Side-chain substitutions in a minibinder against a Bullifex metallo-hydrolase

The site on this MBL fold metallo-hydrolase from Bullifex posed a problem of mixed chemistry. Its loops and helices placed phenylalanines close to histidines, charged side chains and backbone polar groups, so a binder had to cover nonpolar surface without stranding the polar atoms beside it. The starting design was a helical minibinder of 75 residues. All complexes were modeled, and the binding outcomes drawn from them are predictions rather than measurements.

Target sequence: MIITPLSVGAFQTNCYIVQDDNSTFLIDAPAPGEVIINKLKQNKLIPDLLILTHGHFDHVLGIKELKKEFPNLKIAISAQDSKYLSDDGERITRDIAFFNEDLFYNKMVSYLPVDKADIILKEGDVIKGLTVIETPGHTPGSICLLSDSERVLFSGDTLFQSSIGRTDFYNSNYSDMVSSLNKLKSLDDDIIVLPGHGPSTKIGFEKKNNPYL

Starting binder sequence: MEVPPKNEEEAKEKLRKILKEEFGASDEEAEEFIEKYFKVAMDLPYRLGLSEEQSFLAALNLILEIFEEFLKRYR

This is the structural model for those sequences.
């Protein structure tokens, strides 16, 4: 398994290009999707699956561009966050971004609408050798993806180096985050954490040093 | 551009430098853009649940994108 991280766009959202023996898949799809597409083309890779850690727009706004370039790309997300990829998702994204007349809004809207999901994920599902761990808190449908064989956890916006995803805003839940973090504390110390933002870390390091664990 | 600003003043100071040195902004243009857009640019990453440092980095990047678009339209 080869994992190529990309930090994309104004929000510096991490996308992961993952190559296994015979396939390429993506974890999260920030805008501009052109950055992801260019990296895929440089390496002569064609992705067949996009797995979304959660439905916030900084992780999904590259979908429109990716589907245009790769029409057979399938999209997977949790049931609880699938609404971010629907007509309700467009409205929710607009509410988060604030409707206004400036260049911020117009740029973000240019990436809409995004395609709906093809695959709905739940706790314990295995996809591309990754086990789905439901970790609600940051969003209702936040997930982590564990490769036990590669000793990596794609944590989305649940666990960061020395921080966690915020839970004091729209559609978040602190109590759920506490429970979800307790699930992650049960993982082996040597597991590498590949988060949705910022640098990689390790479960063991975060157990020792993260003020929220 | 990988190290996030640690506070608002550091973020604004980095913005002033980049706007003037890399984008050719006058002192007045840089201050006008920061005053007009900094609070708005901070609101988006906070609503996405980014950390404070991640939010300062995002705000910096968003304002630079706005200034670049301004240059294309008005210079």
């Amino acid at each position: 398994m080869i994992i190529t991280p990309l930090s994309v766009g104004a929000f510096q959202t991490n996308c992961y290009i993952v190559q296994d023996d015979n396939s390429t898949f993506l974890i999260d799809a920030p805008a501009p999707g052109e950055v992801i597409i260019n990296k895929l083309k440089q390496n002569k890779l064609i992705p067949d699956l996009l797995i979304l850690t959660h439905g916030h727009f900084d992780h999904v706004l590259g979908i429109k561009e990716l589907k245009k370039e790769f029409p057979n790309l399938k999209i997977a997300i949790s049931a609880q966050d699938s609404k971010y990829l629907s007509d309700d998702g467009e409205r929710i994204t607009r509410d988060i971004a604030f409707f206004n007349e400036d260049l911020f809004y117009n740029k973000m809207v240019s990436y809409l609408p995004v395609d709906k999901a093809d695959i709905i994920l739940k706790e314990g599902d295995v996809i591309k050798g990754l086990t789905v761990i439901e970790t609600p808190g940051h969003t209702p449908g936040s997930i982590c993806l564990l490769s036990d064989s590669e000793r990596v956890l794609f944590s989305g916006d649940t666990l960061f180096q020395s921080s966690i995803g915020r839970t004091d805003f729209y559609n978040s839940n602190y109590s759920d985050m506490v429970s979800s973090l307790n699930k992650l504390k049960s993982l082996d110390d040597d597991i590498i954490v590949l988060p949705g933002h910022g640098p990689s870390t390790k479960i063991g390091f975060e157990k020792k040093n993260n003020p929220y664990l | 551009m990988e190290v996030p600003p640690k506070n608002e003043e550091e973020a604004k100071e980095k913005l002033r430098k980049i706007l003037k040195e890399e984008f050719g902004a006058s002192d007045e243009e840089a201050e006008e853009f920061i005053e007009k857009y900094f609070k708005v640019a901070m609101d988006l990453p906070y609503r996405l649940g980014l950390s404070e440092e991640q939010s300062f980095l995002a705000a910096l990047n968003l304002i630079l994108e706005i200034f670049e678009e301004f240059l294309k339209r008005y210079r």

The binder presented its second and third helices and the loop between them. Its Leu44, Pro45, Leu48, Leu50, Ala58 and Leu62 gathered around target Phe11. Each variant was made from, and compared with, the best design up to that point, called the current lead.

The pair L50I and Q54L was expected to reduce affinity. Binder Leu50, in the loop, had packed on target Phe11 and His197, and Gln54, in the third helix, on His197. The variant could not be placed with confidence. Branching nearer the backbone at position 50 or loss of the amide at 54 could have been responsible, and neither substitution was kept.

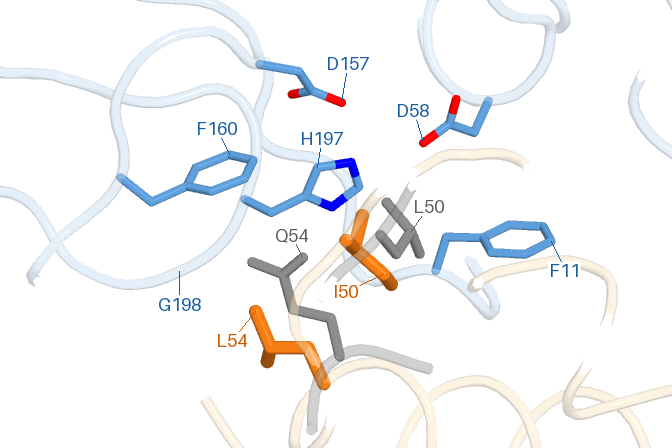
L50I and Q54L near target Phe11, Phe160 and His197, with old side chains in gray, new ones in orange and target residues in blue. Throughout, dashed lines are the polar contacts of just the one model drawn; the discussion ignores those that don't recur across predictions.

D43Y gave a poorer predicted binder. Asp43, in the binder's second helix, had rested against target Phe98. A tyrosine might in principle stack on that ring, but no reliable binding arrangement emerged, leaving the cause unclear. Aspartate stayed.

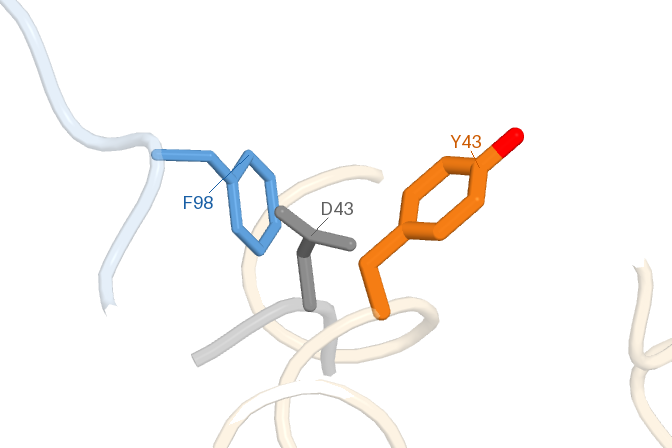
D43Y beside target Phe98.

Combining D43Y with L57F also had a negative predicted effect. Binder Leu57, in the third helix, had packed on target Gln12, and the placement of this variant was again uncertain. Because D43Y was unfavorable alone, the result said little about phenylalanine at 57. Both were dropped.

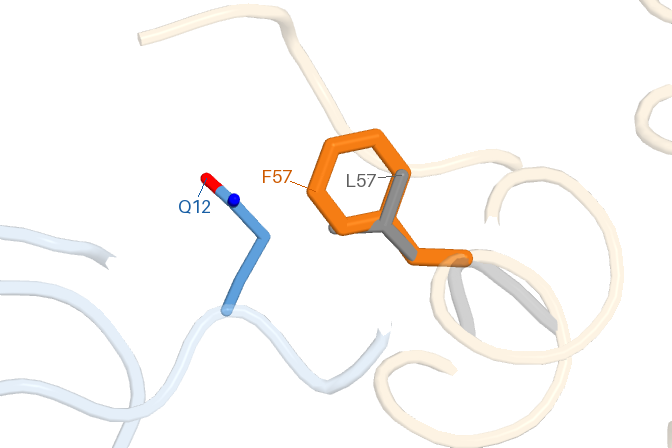
L57F beside target Gln12.

A41L was predicted to be damaging. Ala41, in the binder's second helix, had only grazed target Phe104, and the larger leucine found no consistent partner on the target. The added bulk apparently bought no useful packing, and alanine was retained.

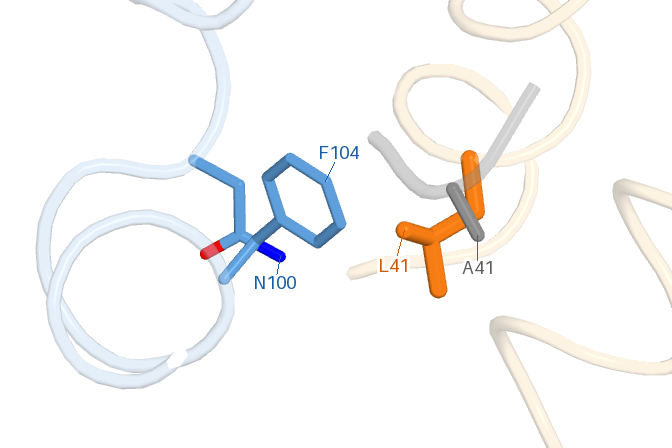
A41L near target Asn100 and Phe104.

With N61S and R73Y, the binder was far less likely to bind, by the model. In its third helix, Asn61 had packed on target Ala10 and hydrogen-bonded to its backbone, while Arg73 had only brushed target Leu103. No dependable complex was obtained. Serine may have been too short to reach Ala10, but its effect could not be separated from that of replacing a charged arginine with an aromatic residue. The pair was discarded.

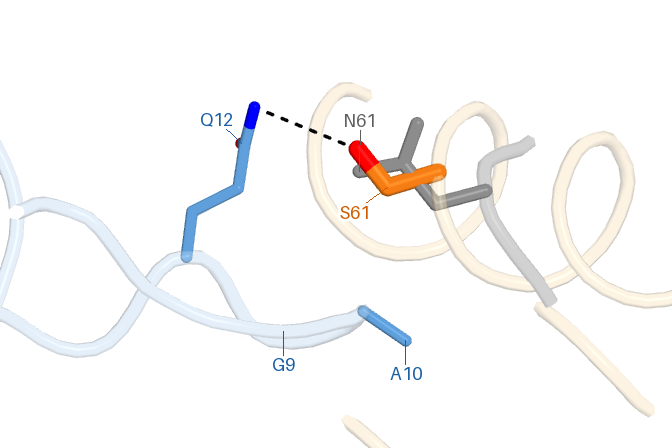
N61S near target Gly9, Ala10 and Gln12.

V40E together with L48P was expected to reduce affinity sharply. Both lay in the binder's second helix. Val40 had packed on target Phe104, and Leu48 had reached among target Phe11, His56, Phe57 and Asp58, with backbone hydrogen bonds to His56 and His138. The model could not settle on a position for the variant. Proline lacks a backbone NH and distorts helices, making it a plausible cause, although a new charge beside Phe104 may also have been costly. Neither was carried forward.

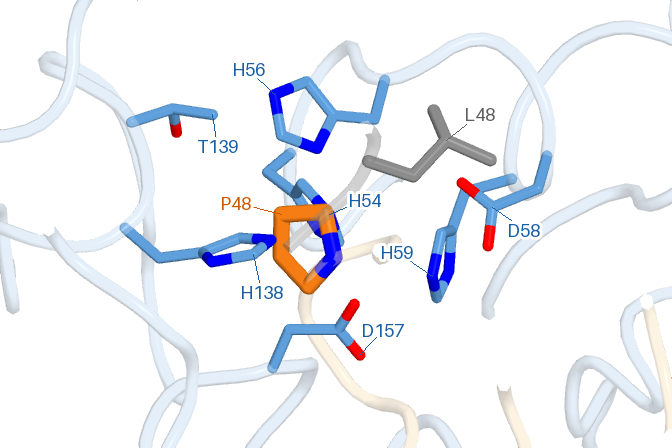
L48P, with the variant laid onto the earlier design's pose, near target His56, Asp58 and His138.

L57V was predicted to be tolerated, with essentially no change in affinity. Where binder Leu57 had packed on target Gln12, the shorter valine only skimmed Gln12 and Ala10. That packing therefore seemed to contribute little. The current lead kept its leucine.

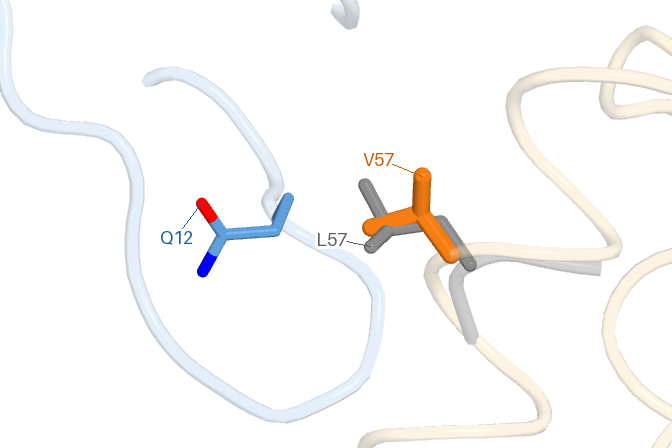
L57V beside target Gln12.

The predicted effect of Q54E with E65D was negative. In the binder's third helix, Gln54 had lain against target His197, and Glu65 had made only glancing contact with target Ala10 and Lys107. The variant's binding mode was unresolved. One substitution added a negative charge and the other shortened an acidic side chain to one less suited to helices, so either could have mattered. Both were set aside.

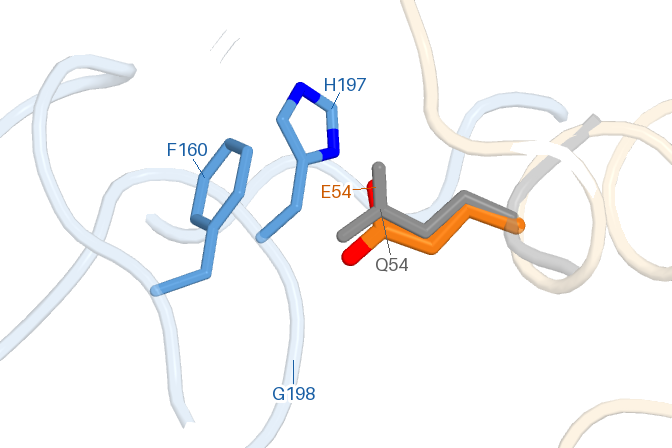
Q54E near target Phe160, His197 and Gly198.

L50V with I66K made a poorer predicted binder. Binder Leu50 had covered target Phe11 and His197, and Ile66, in the third helix, had packed on target Phe104. No trustworthy arrangement was found. Shortening one nonpolar side chain and charging another could each have weakened packing on these rings. The starting design remained the current lead.

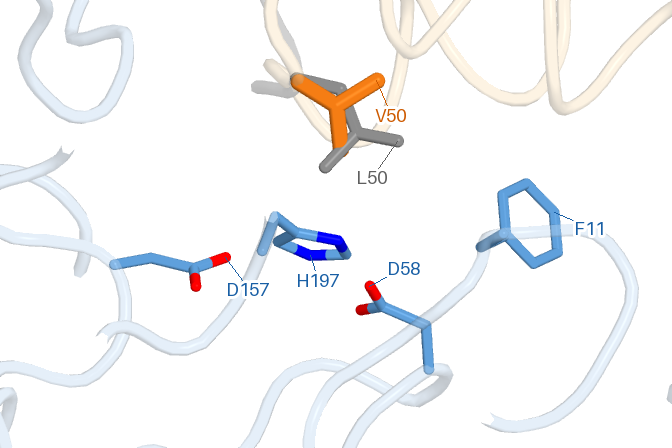
L50V near target Phe11, Asp58 and His197.

L62I was expected to enhance affinity. In the binder's third helix, Leu62 had packed on target Ala10, Phe11 and Phe104. Isoleucine kept both phenylalanines and exchanged Ala10 for Phe99. Elsewhere, binder Arg47 traded packing on target Phe98 for a hydrogen bond to its backbone, while binder Gln54 and Glu65 gained packing on target Phe160 and Phe104, respectively. Since the two isomers are the same size, the benefit probably came from a shape better matched to the aromatic cluster. This variant became the current lead.

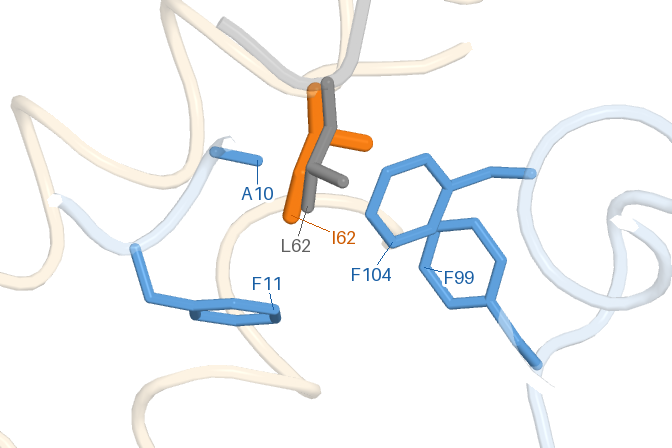
L62I among target Ala10, Phe11, Phe99 and Phe104.

V40Q with Y46D, both in the second helix, was predicted to be advantageous. Binder Val40 had by then been packing on target Phe99. Glutamine kept that contact, extended to target Asn100 and hydrogen-bonded to its backbone. Binder Tyr46 had packed on and hydrogen-bonded to target Arg166, whereas aspartate formed a salt bridge with it. Binder Tyr37 and Leu48 also gained packing on target Phe99 and Ile96, respectively, and Leu50 gained a backbone hydrogen bond to Arg166. A few contacts were lost, including the bond from binder Leu48 to target His138. Each new side chain offered a complementary polar group to its neighbor, which may explain the gain, but neither was tested alone. Both entered the current lead.

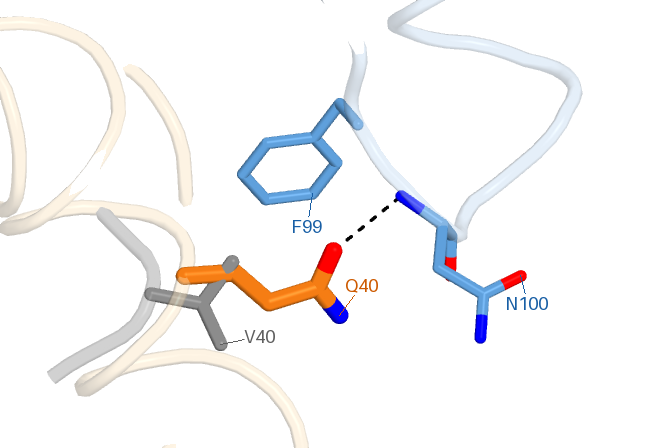
V40Q beside target Phe99 and Asn100.

N61H left predicted affinity about where it was. Histidine gave up the hydrogen bond from binder Asn61 to the backbone of target Ala10, but packed on both Ala10 and Gln12, and binder Met1 gained contact with target Gly198. The broader packing may have offset the lost bond, which was evidently dispensable with this replacement. The current lead was unchanged.

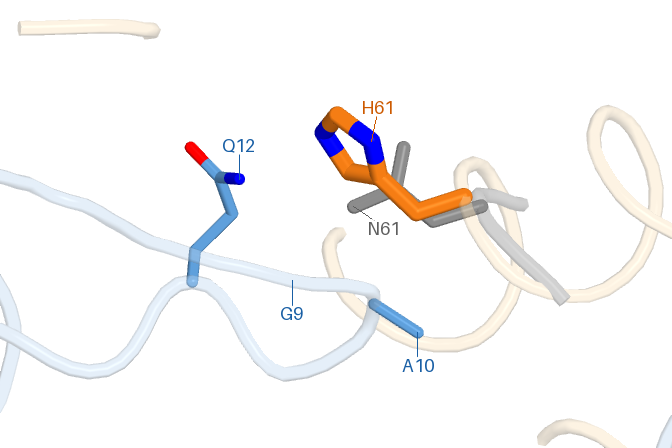
N61H near target Gly9, Ala10 and Gln12.

I62V was less likely to bind, by the model. Binder Ile62 had touched target Phe11, Phe99 and Phe104, and valine, one carbon smaller, no longer reached Phe11. Binder Leu44 also shifted from target Phe99 to Phe104. Taken with L62I, this suggested that the position needed both the branching and the length of isoleucine, which was retained.

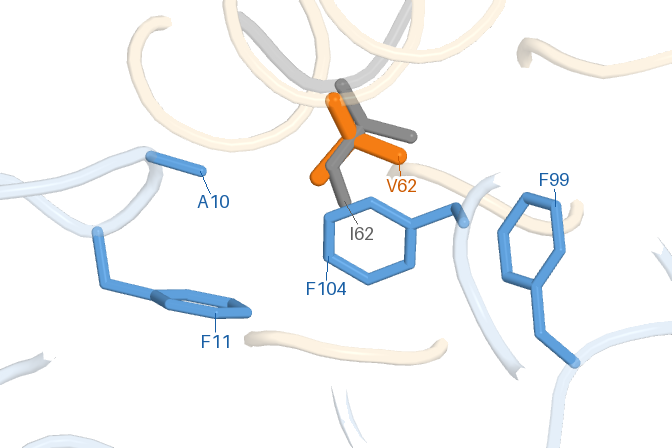
I62V among target Ala10, Phe11, Phe99 and Phe104.

R47K was expected to reduce affinity. Arg47, in the binder's second helix, had hydrogen-bonded to the backbone of target Ile96 and Phe98. Lysine still packed on Ile96 but made neither bond, and binder Tyr37 and Leu48 lost their packing on target Phe99 and Ile96. As the charge was conserved, the reach and multiple hydrogen-bond donors of the guanidinium group were probably what mattered. Arginine stayed.

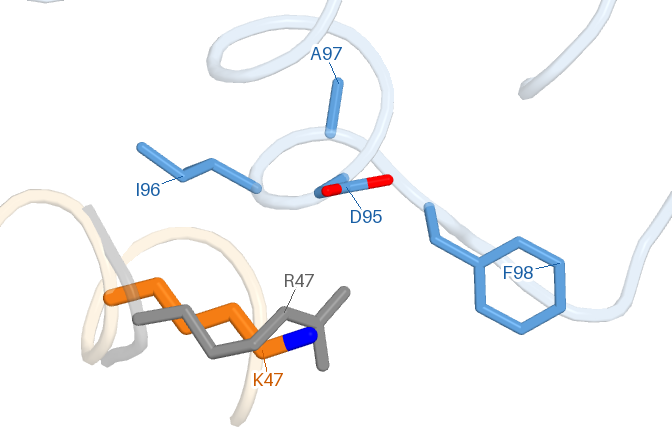
R47K beside target Asp95, Ile96, Ala97 and Phe98.

I66A was predicted to be severely damaging. Binder Ile66 had packed on target Phe99, Glu101 and Phe104, whereas alanine touched only target Leu103. Binder Tyr37 and Gln40 lost Phe99 as well, and new contacts, such as binder Asp43 on Phe99, did not compensate. The large nonpolar side chain appeared to support the packing of this whole region, and it was kept.

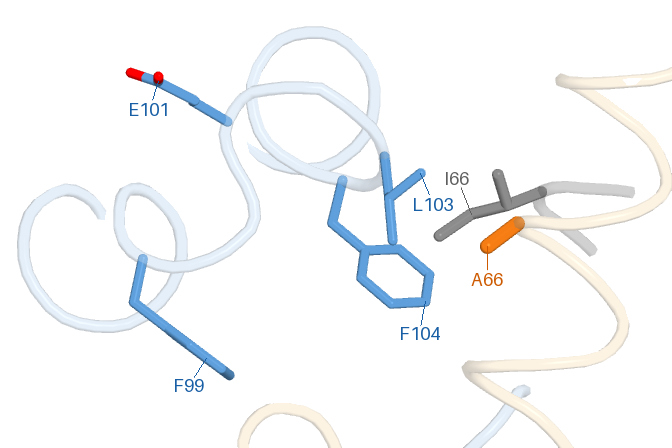
I66A near target Phe99, Glu101, Leu103 and Phe104.

L50I on its own gave a much poorer predicted binder. Isoleucine still packed on target Phe11 and His197, but the backbone hydrogen bond from binder position 50 to target Arg166 disappeared, as did the packing of binder Tyr37 on target Phe99. Branching next to the backbone may have strained the binder's loop, which would also fit the earlier pairs containing L50I or L50V. The contact changes alone did not fully explain so large a drop. Leucine was retained.

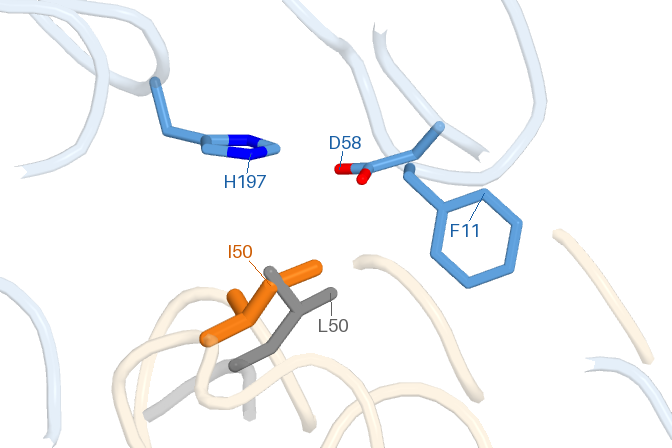
L50I near target Phe11, Asp58 and His197.

S51T combined with N61H had a positive predicted effect. Ser51, in the binder's loop, had been in marginal contact with target Arg166, while threonine packed on target Phe160. Binder His61 again replaced the hydrogen bond to target Ala10 with packing on Ala10 and Gln12. Binder Gln54 also gained contact with target Phe160, and Met1 with target Gly198. Because N61H alone had been neutral in the same background, the gain probably depended on threonine, whose extra methyl group suits an aromatic neighbor, though cooperation with histidine could not be excluded. Both were adopted.

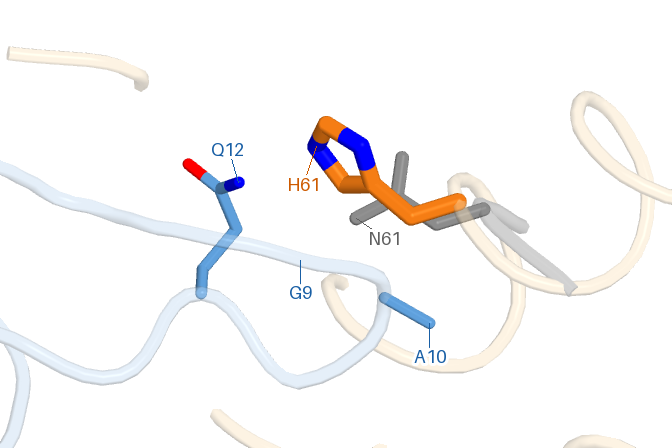
N61H, from the variant also carrying S51T, near target Gly9, Ala10 and Gln12.

This variant was the best overall. It carried V40Q, Y46D, S51T, N61H and L62I, had a confidently modeled interface, and was a far better predicted binder than the starting design.

Final binder sequence: MEVPPKNEEEAKEKLRKILKEEFGASDEEAEEFIEKYFKQAMDLPDRLGLTEEQSFLAALHIILEIFEEFLKRYR

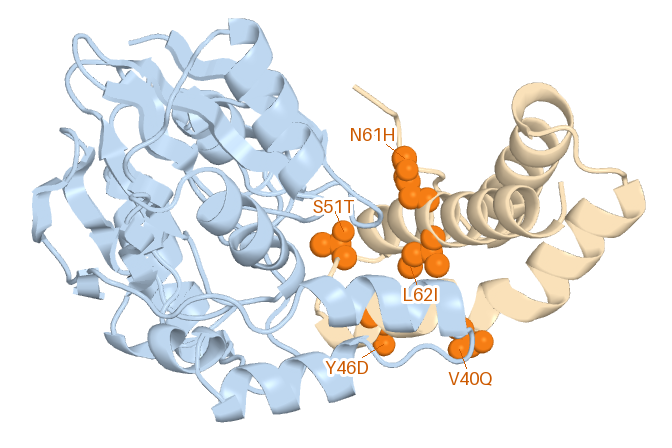
The whole final complex, with the target in pale blue, the binder in pale orange and the side chains that differ from the start as orange spheres.

For this target, the predictions favored closely fitted nonpolar side chains against Phe11, Phe99 and Phe104. On the binder, that meant isoleucine at 62, a large nonpolar residue such as isoleucine at 66, and leucine at 50, with Leu44 and Leu48 completing the modeled core. Around that core, they favored arginine at binder position 47 for the backbone of target Ile96 and Phe98. Glutamine at 40, facing target Asn100, and aspartate at 46, facing target Arg166, were favored as a pair. Threonine at 51, against target Phe160, was favored alongside histidine at 61. Binder positions 57 and 61 were more forgiving, accepting valine and histidine, respectively.

The predictions argued against shrinking binder residues 62 or 66, branching near the backbone at 50, lysine at 47, leucine at 41 and tyrosine at 43. Proline at 48, glutamate at 40, serine at 61 and replacements of Gln54 appeared only in unfavorable pairs, so they warranted caution without being individually shown to lower predicted affinity.